Client: How does a binder grip a site where greasy side chains lie among charged ones? My target is the UPF0102 protein Tph_c10340 from the Terrabacteria group, and my binder is a nanobody.

Target sequence: MGSARSVGLRGEELALSFLSRLGYHLLEKNYRCRLGEIDLIMKDGQNLVFIEVKTRRSDSYGAPQEAVGPLKQAKIRKLARYYLMTKGIREQQVRFDVVAIRFGGGKYHIEHLKGVF

Starting nanobody: DVQLVESGGGLVQAGGSLRLSCAASGFTFSDTILYWGRQAPGKGREWVSGILLEDNLTAYASSVKGRFTISRDNAKNTLYLQMNNLKPEDTALYYCARFGSGGIFRTYWGQGTQVTVSS

Modelled complex:
């Protein structure tokens, strides 16, 4: 399966593996609700971390965009609040990360941007 | 100061209805997540229903879905819970809660209003 979906699945699995080696613990993969989707929700110590995974092939146009635009940021923050509400969580430190992955030549490069919004 | 004041509780027979109110003050109503929770005797707190005011998106615990309806009146800064077809297991102290914002998400709770459902 060499589709764009297949590349995205590889990216998300790479991000999960990378963060797990750093000691993060997975809570949700591909969380969906009526507001949208969050690629990964993980725990880093006391932080509940909401993670956007960005992937791109190196033989495509440009470098991966690490920035998340204001509209997407607002959407992710809203999704995080909804998630916490449905879990009945009373107090929780949260963080919003981006993991950018660039594929090429049978290799990949990961850039982890902590607390970028 | 944030204040949440619940009212509308009481004694009702199984199958009956009640409407709870939560008067809110001390914050901007429209940019807050509000929800109802309950605590039955000898049990932990249970999330019942919530609303994301900006999106008018509601959610319900499976135990109350189809029987309870959360709503609001922004002009009165009031959250409501319409409870229909009440069952004895719905007996609990019902409280509204405000979910705060910022780097640490923290919940503020009202004092609660008692709902007792007799068989």
């Amino acid at each position: 399966m060499g589709s764009a979906r297949s590349v995205g699945l590889r990216g998300e699995e790479l991000a999960l593996s990378f963060l797990s080696r750093l000691g993060y613990h997975l809570l949700e993969k591909n969380y969906r609700c009526r507001l949208g989707e969050i690629d990964l929700i993980m725990k880093d110590g006391q932080n509940l971390v909401f993670i956007e995974v960005k992937t791109r092939r190196s033989d495509s146009y440009g470098a991966p965009q690490e920035a998340v635009g204001p509209l997407k940021q607002a959407k992710i923050r809203k999704l995080a609040r909804y998630y916490l509400m449905t879990k009945g969580i009373r107090e929780q430190q949260v963080r919003f990360d981006v993991v950018a992955i660039r594929f090429g030549g049978g290799k990949y490069h990961i850039e982890h941007l902590k607390g970028v919004f | 100061d944030v204040q949440l004041v619940e009212s509308g509780g009481g004694l009702v027979q199984a199958g009956g209805s009640l409407r709870l109110s939560c008067a809110a003050s001390g914050f901007t109503f429209s940019d807050t997540i509000l929800y109802w929770g309950r605590q039955a005797p000898g049990k932990g707190r249970e999330w019942v229903s919530g609303i994301l005011l900006e999106d008018n998106l509601t959610a319900y615990a499976s135990s109350v879905k189809g029987r309870f309806t959360i709503s609001r009146d922004n002009a009165k800064n009031t959250l409501y819970l319409q409870m229909n077809n009440l069952k004895p297991e719905d007996t609990a102290l019902y409280y509204c809660a405000r979910f705060g914002s910022g780097g640490i998400f923290r919940t503020y709770w009202g004092q609660g209003t008692q709902v007792t459902v007799s068989s």

Consultant: It has to cover the nonpolar groups without stripping water from charges that find no new partner, across a surface of helix, strand and loop. All structures and outcomes here are computed rather than measured, so read every effect on binding as a prediction. Numbering runs sequentially along each chain, not by an antibody scheme. Each round builds on the template, the best design so far. At first that is the starting nanobody, which has no reliably predicted placement on the target.

Client: Is the F99Y/I104G variant predicted to bind less or more avidly than the template?

Consultant: About equally avidly. These replacements in the binder's CDR3 loop add a hydroxyl to one side chain and remove another altogether. The placement stays uncertain, and neither is kept.

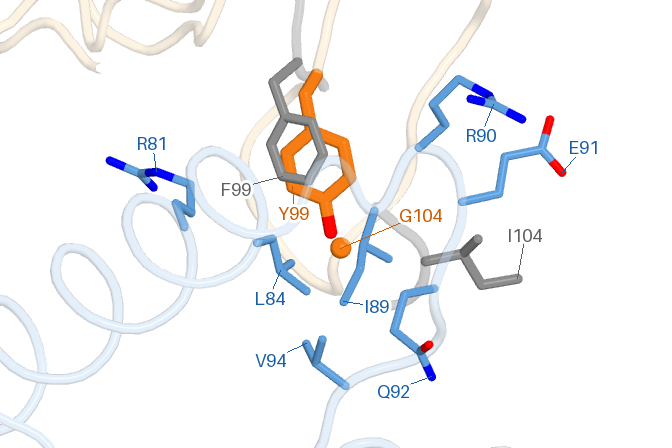
F99Y/I104G, with old side chains gray, new ones orange, and target residues, including R81, L84 and E91, blue. The close-ups each come from a single predicted structure, whose polar contacts are dashed; the description keeps to bonds found in a majority of the models.

Client: Is it correct to say that I104Y outperforms the template in predicted binding?

Consultant: No, performance is on par. An aromatic ring in place of this branched CDR3 side chain still yields no dependable binding mode, so the template stands.

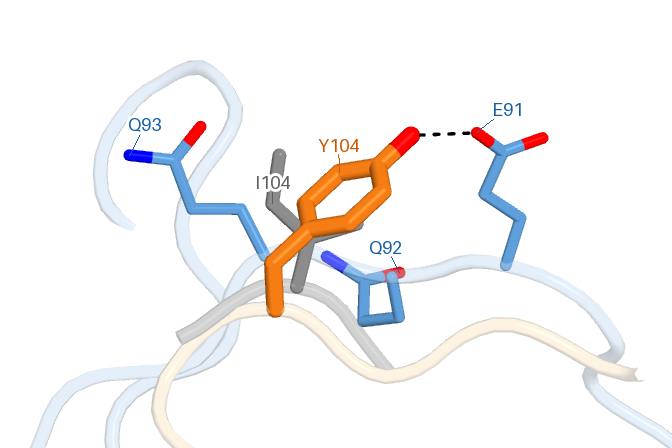
I104Y with target E91, Q92 and Q93.

Client: Is T32H expected to increase affinity?

Consultant: No real change is expected. Histidine brings a larger polar group to CDR1, but there are no trustworthy contacts to interpret. Threonine stays.

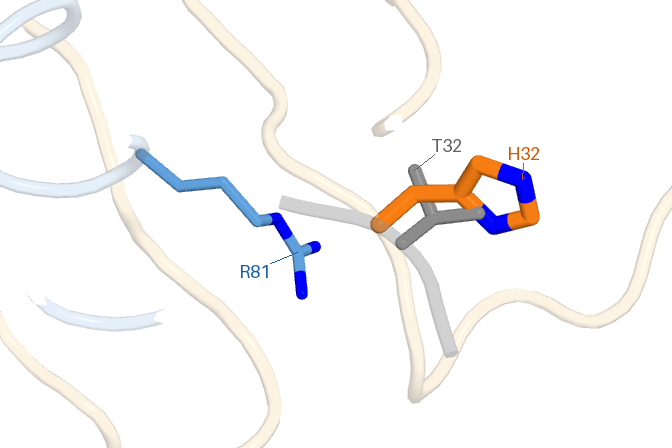
T32H with target R81.

Client: Does D55E bind less or more avidly in the predictions?

Consultant: About equally. This CDR2 replacement keeps the negative charge and extends its reach by one carbon. The nanobody's position remains unresolved, and aspartate stays.

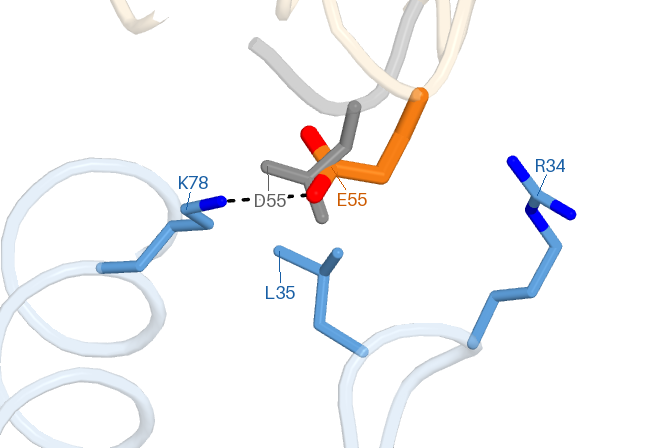
D55E with target R34, L35 and K78.

Client: Is L52G/L57H predicted to outperform the template?

Consultant: No, it underperforms and is dropped. CDR2 gives up two leucines, so lost hydrophobic surface may be responsible, but neither design docks convincingly and neither replacement can be blamed alone.

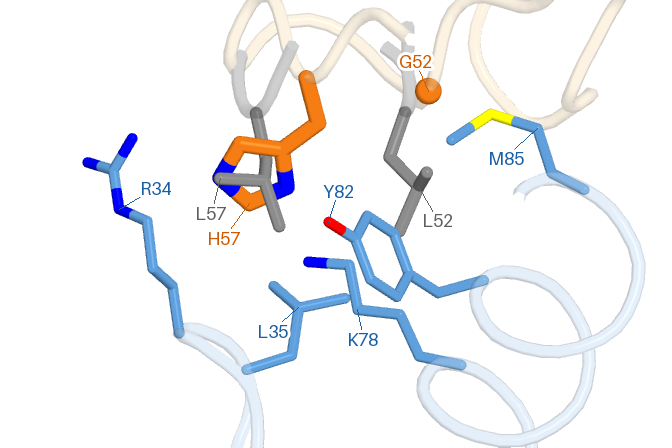
L52G/L57H with target R34, L35, K78, Y82 and M85.

Client: Should I expect higher affinity from F105W/T107D?

Consultant: No, the expected affinity is about the same. A bigger ring and a new negative charge in CDR3 leave the binding mode undetermined, and the template is unchanged.

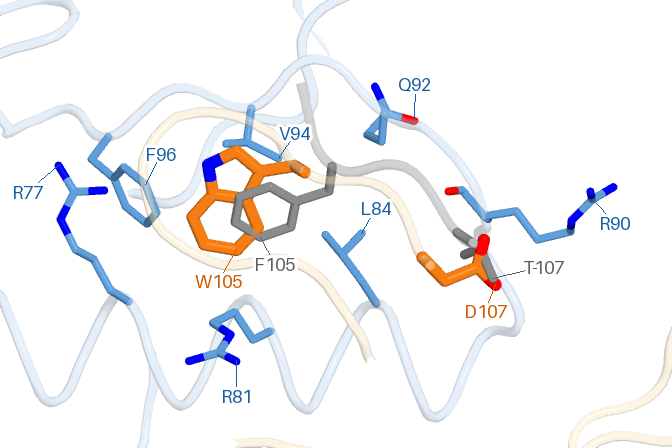
F105W/T107D with target residues including R81, L84, R90 and V94.

Client: Is F99L/G103Y modelled as binding less or more avidly?

Consultant: More avidly, and it becomes the template. The nanobody now takes a defined position. In CDR3, L99 rests against L84 of a target helix, while the backbone of Y103 hydrogen-bonds to that of V94 in a target strand. Leucine may fit the helix better than a rigid ring, and replacing glycine may steady the loop, but this round cannot divide the credit.

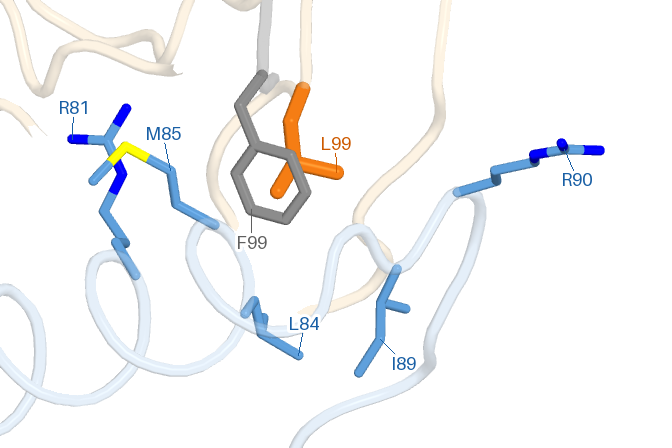
F99L with target R81, L84, M85, I89 and R90.

Client: Is it fair to say that S101G outperforms this template?

Consultant: No, predicted binding is on par. Serine and glycine at this CDR3 position both merely graze target R81, suggesting that the hydroxyl contributes little. Binder I104 gains contact with target Q93 without evident benefit, and serine stays.

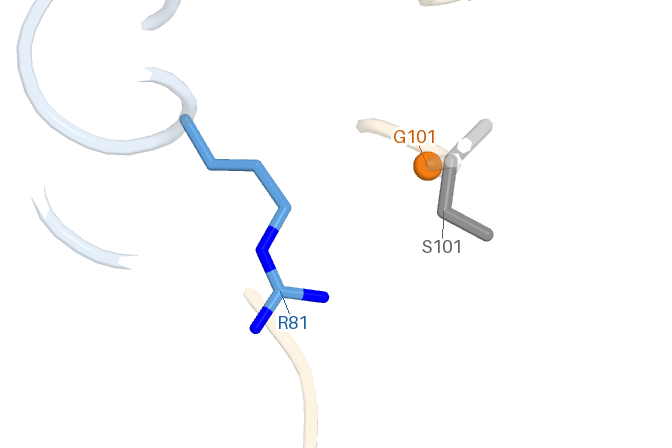
S101G with target R81.

Client: Is L57F/T107E expected to raise affinity?

Consultant: No, a decrease is expected, and both are discarded. In the template, L57 of CDR2 lies against target L35, while T107 of CDR3 touches target R90 and hydrogen-bonds to its backbone. The variant loses its reliable placement. Glutamate might seem a natural partner for arginine, but those bonds involve the backbone, where a longer side chain may fit poorly. The phenylalanine could equally be at fault.

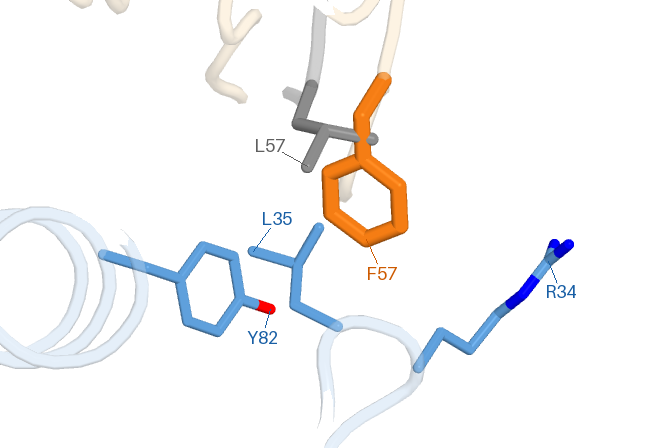
L57F with target R34, L35 and Y82.

Client: Would Y35T/G50L bind less or more avidly?

Consultant: Less avidly, by prediction, so the template stands. Beforehand, Y35 in CDR1 has no consistent target contact and G50 in CDR2 only brushes target M85. Afterwards, the complex is no longer well defined. Such sparse contacts do not explain the loss, though the replacements may disturb the packing that supports the binder's loops.

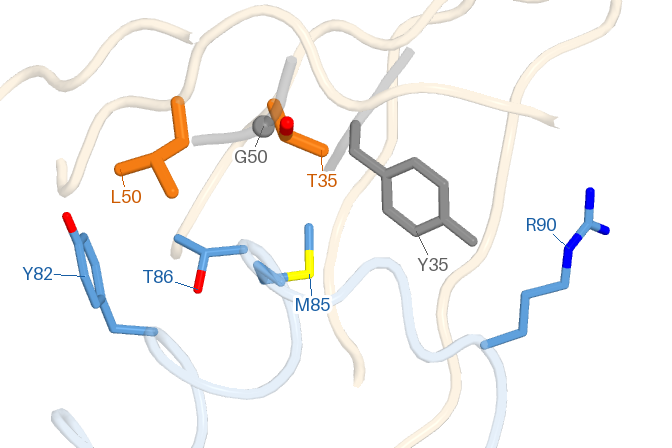
Y35T/G50L with target Y82, M85, T86 and R90.

Client: Is it correct that F105I outperforms the template in predicted binding?

Consultant: Yes, by a large margin, and it is the new template. Both side chains at this CDR3 position nestle against target R81, L84 and V94, and the backbone pairing with target Q92 persists. Elsewhere, binder L99 gains contact with target I89, while binder T107 loses a hydrogen bond to the backbone of target R90. Since the partners of position 105 are unchanged, I infer a better fit of shape: compact, branched isoleucine may let the loop settle between helix and strand.

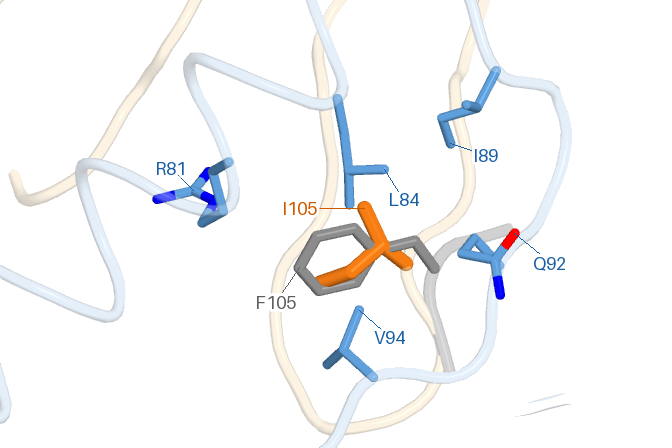
F105I with target R81, L84, I89, Q92 and V94.

Client: Is I105H expected to increase affinity?

Consultant: No, a large decrease is expected, so isoleucine stays. Histidine keeps the same partners, and binder Y103 even gains packing and a hydrogen bond with target Q93. However, binder L99 loses target I89, and binder G100 loses its backbone hydrogen bond to target R81. A polar ring is probably costly to bury against leucine and valine. Touching the same residues does not mean suiting them.

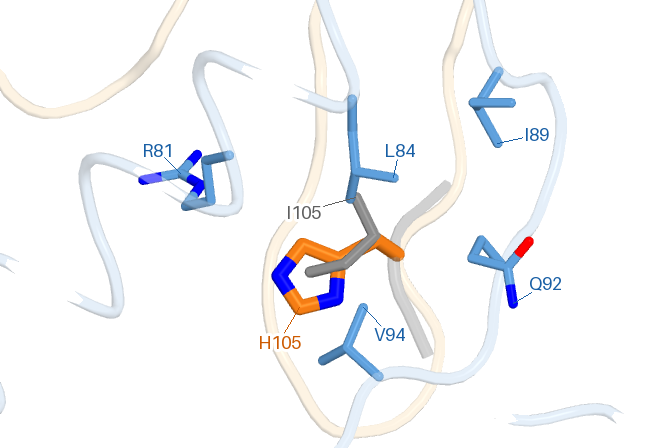
I105H with target R81, L84, I89, Q92 and V94.

Client: Is D31T/Y103L predicted to bind less or more avidly?

Consultant: About equally, and it is not adopted. In CDR1, position 31 loses its backbone hydrogen bond to target R81. In CDR3, leucine gives up tyrosine's contact with target F117 but preserves the backbone pairing with target V94, which needs no aromatic ring. New packing of binder L52 on target M85 and binder D55 on target L35 may offset the losses.

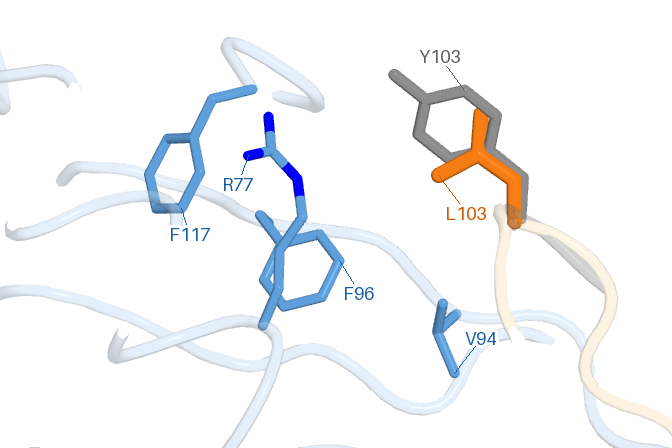
Y103L with target R77, V94, F96 and F117.

Client: Does I33D outperform the template?

Consultant: No, it is predicted to underperform and is set aside. Isoleucine in CDR1 lies against target R81 and M85. Aspartate still touches M85 and forms a salt bridge with R81, and binder L52 also picks up M85. But binder E54 loses its salt bridge to target K78, and binder D55 and L57 lose their packing on target K78 and R34, respectively. The new charge pair apparently cannot repay the loss of nonpolar surface and the disturbance to CDR2.

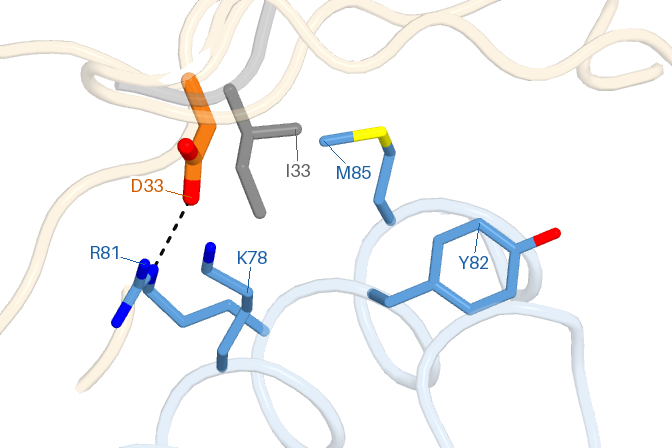
I33D with target K78, R81, Y82 and M85.

Client: Is an affinity gain expected from G102Y?

Consultant: No, a large loss is expected, and glycine is retained. Either residue at this CDR3 position only skims target V94, and binder L99 loses its contact with target I89. The contacts hardly account for so large a drop. Glycine may permit a backbone turn that tyrosine strains.

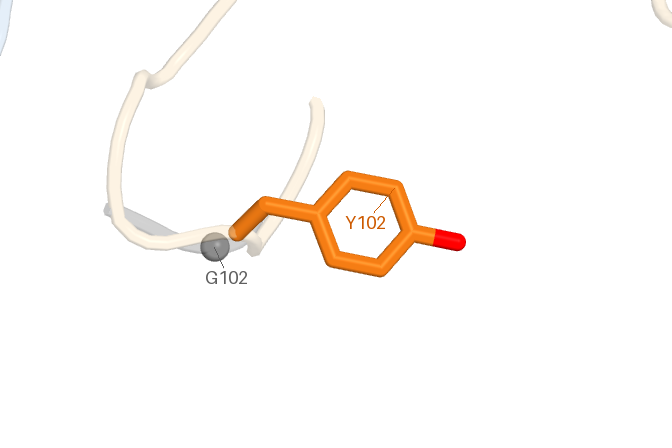
G102Y, with no target residue near enough to be drawn.

Client: Does T107S bind less or more avidly in the predictions?

Consultant: More avidly, and it is carried forward. Serine keeps threonine's hydrogen bond to the backbone of target I89 and its backbone pairing with target R90, while binder L52 gains contact with target M85. The replacement removes a methyl group and retains the hydroxyl, which may let this end of CDR3 sit more comfortably against the target loop.

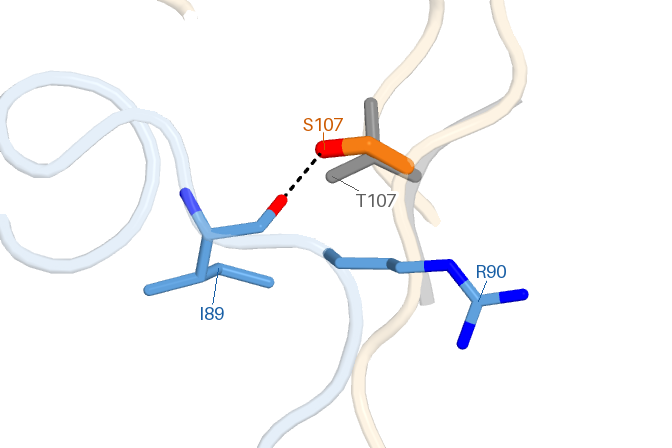
T107S with target I89 and R90.

Client: Is it correct to say that S101D outperforms that template?

Consultant: No, predicted performance is on par, so serine stays. Aspartate keeps this CDR3 position against target R81 and adds a salt bridge to it, and binder Y103 gains a hydrogen bond to target R77. The cost of pulling water from the charges may cancel their attraction. Glycine also makes little difference here, so the position seems tolerant.

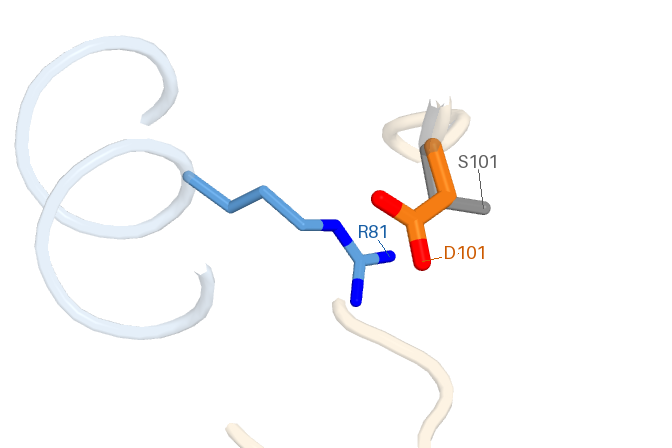
S101D with target R81.

Client: Which design is best overall?

Consultant: The one carrying F99L/G103Y/F105I/T107S. It is predicted to bind far better than the start, with a confidently modelled interface.

Final nanobody: DVQLVESGGGLVQAGGSLRLSCAASGFTFSDTILYWGRQAPGKGREWVSGILLEDNLTAYASSVKGRFTISRDNAKNTLYLQMNNLKPEDTALYYCARLGSGYIIRSYWGQGTQVTVSS

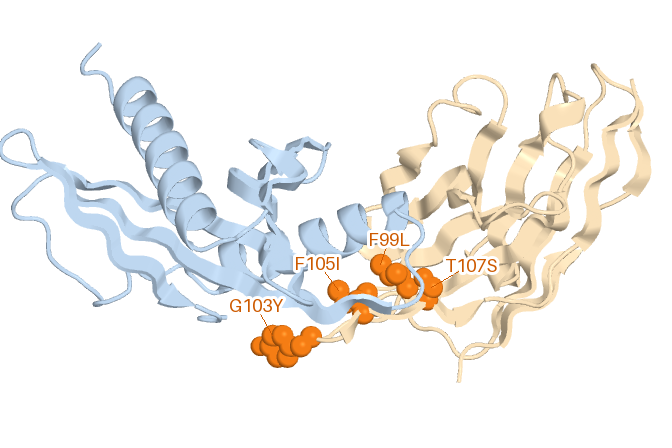
The whole final complex, with the target pale blue, the binder pale orange, and side chains that differ from the start as orange spheres.

Client: What does this target want from a binder?

Consultant: The predictions favor nonpolar cover for its helical face, together with backbone pairing along the neighboring loop and strand. In CDR3, that means isoleucine at 105 against target L84 and V94, and leucine at 99 against target R81, M85 and I89, although the leucine's benefit is not separated from that of Y103. Binder positions 103, 105 and 107 pair with the backbones of target V94, Q92 and R90. A small hydroxyl side chain suits 107, and glycine suits 102. Binder Y103 also lies against target F96 and F117, though leucine is tolerated there alongside D31T.

Around that core, binder I33, Y35, W47 and L52 gather on target M85, and binder L57 meets target R34, L35 and Y82. Salt bridges join binder E54 and D55 to target K78, and binder R106 to target E91, though their individual worth is not established.

The predictions argue against a polar ring at binder position 105, a negative charge at 33 and bulk at 102, and against the paired replacements L52G/L57H, L57F/T107E and Y35T/G50L. They do not reward an added salt bridge to target R81 from either 33 or 101. They favor well-fitted aliphatic side chains on a loop that keeps its backbone hydrogen bonds to the target.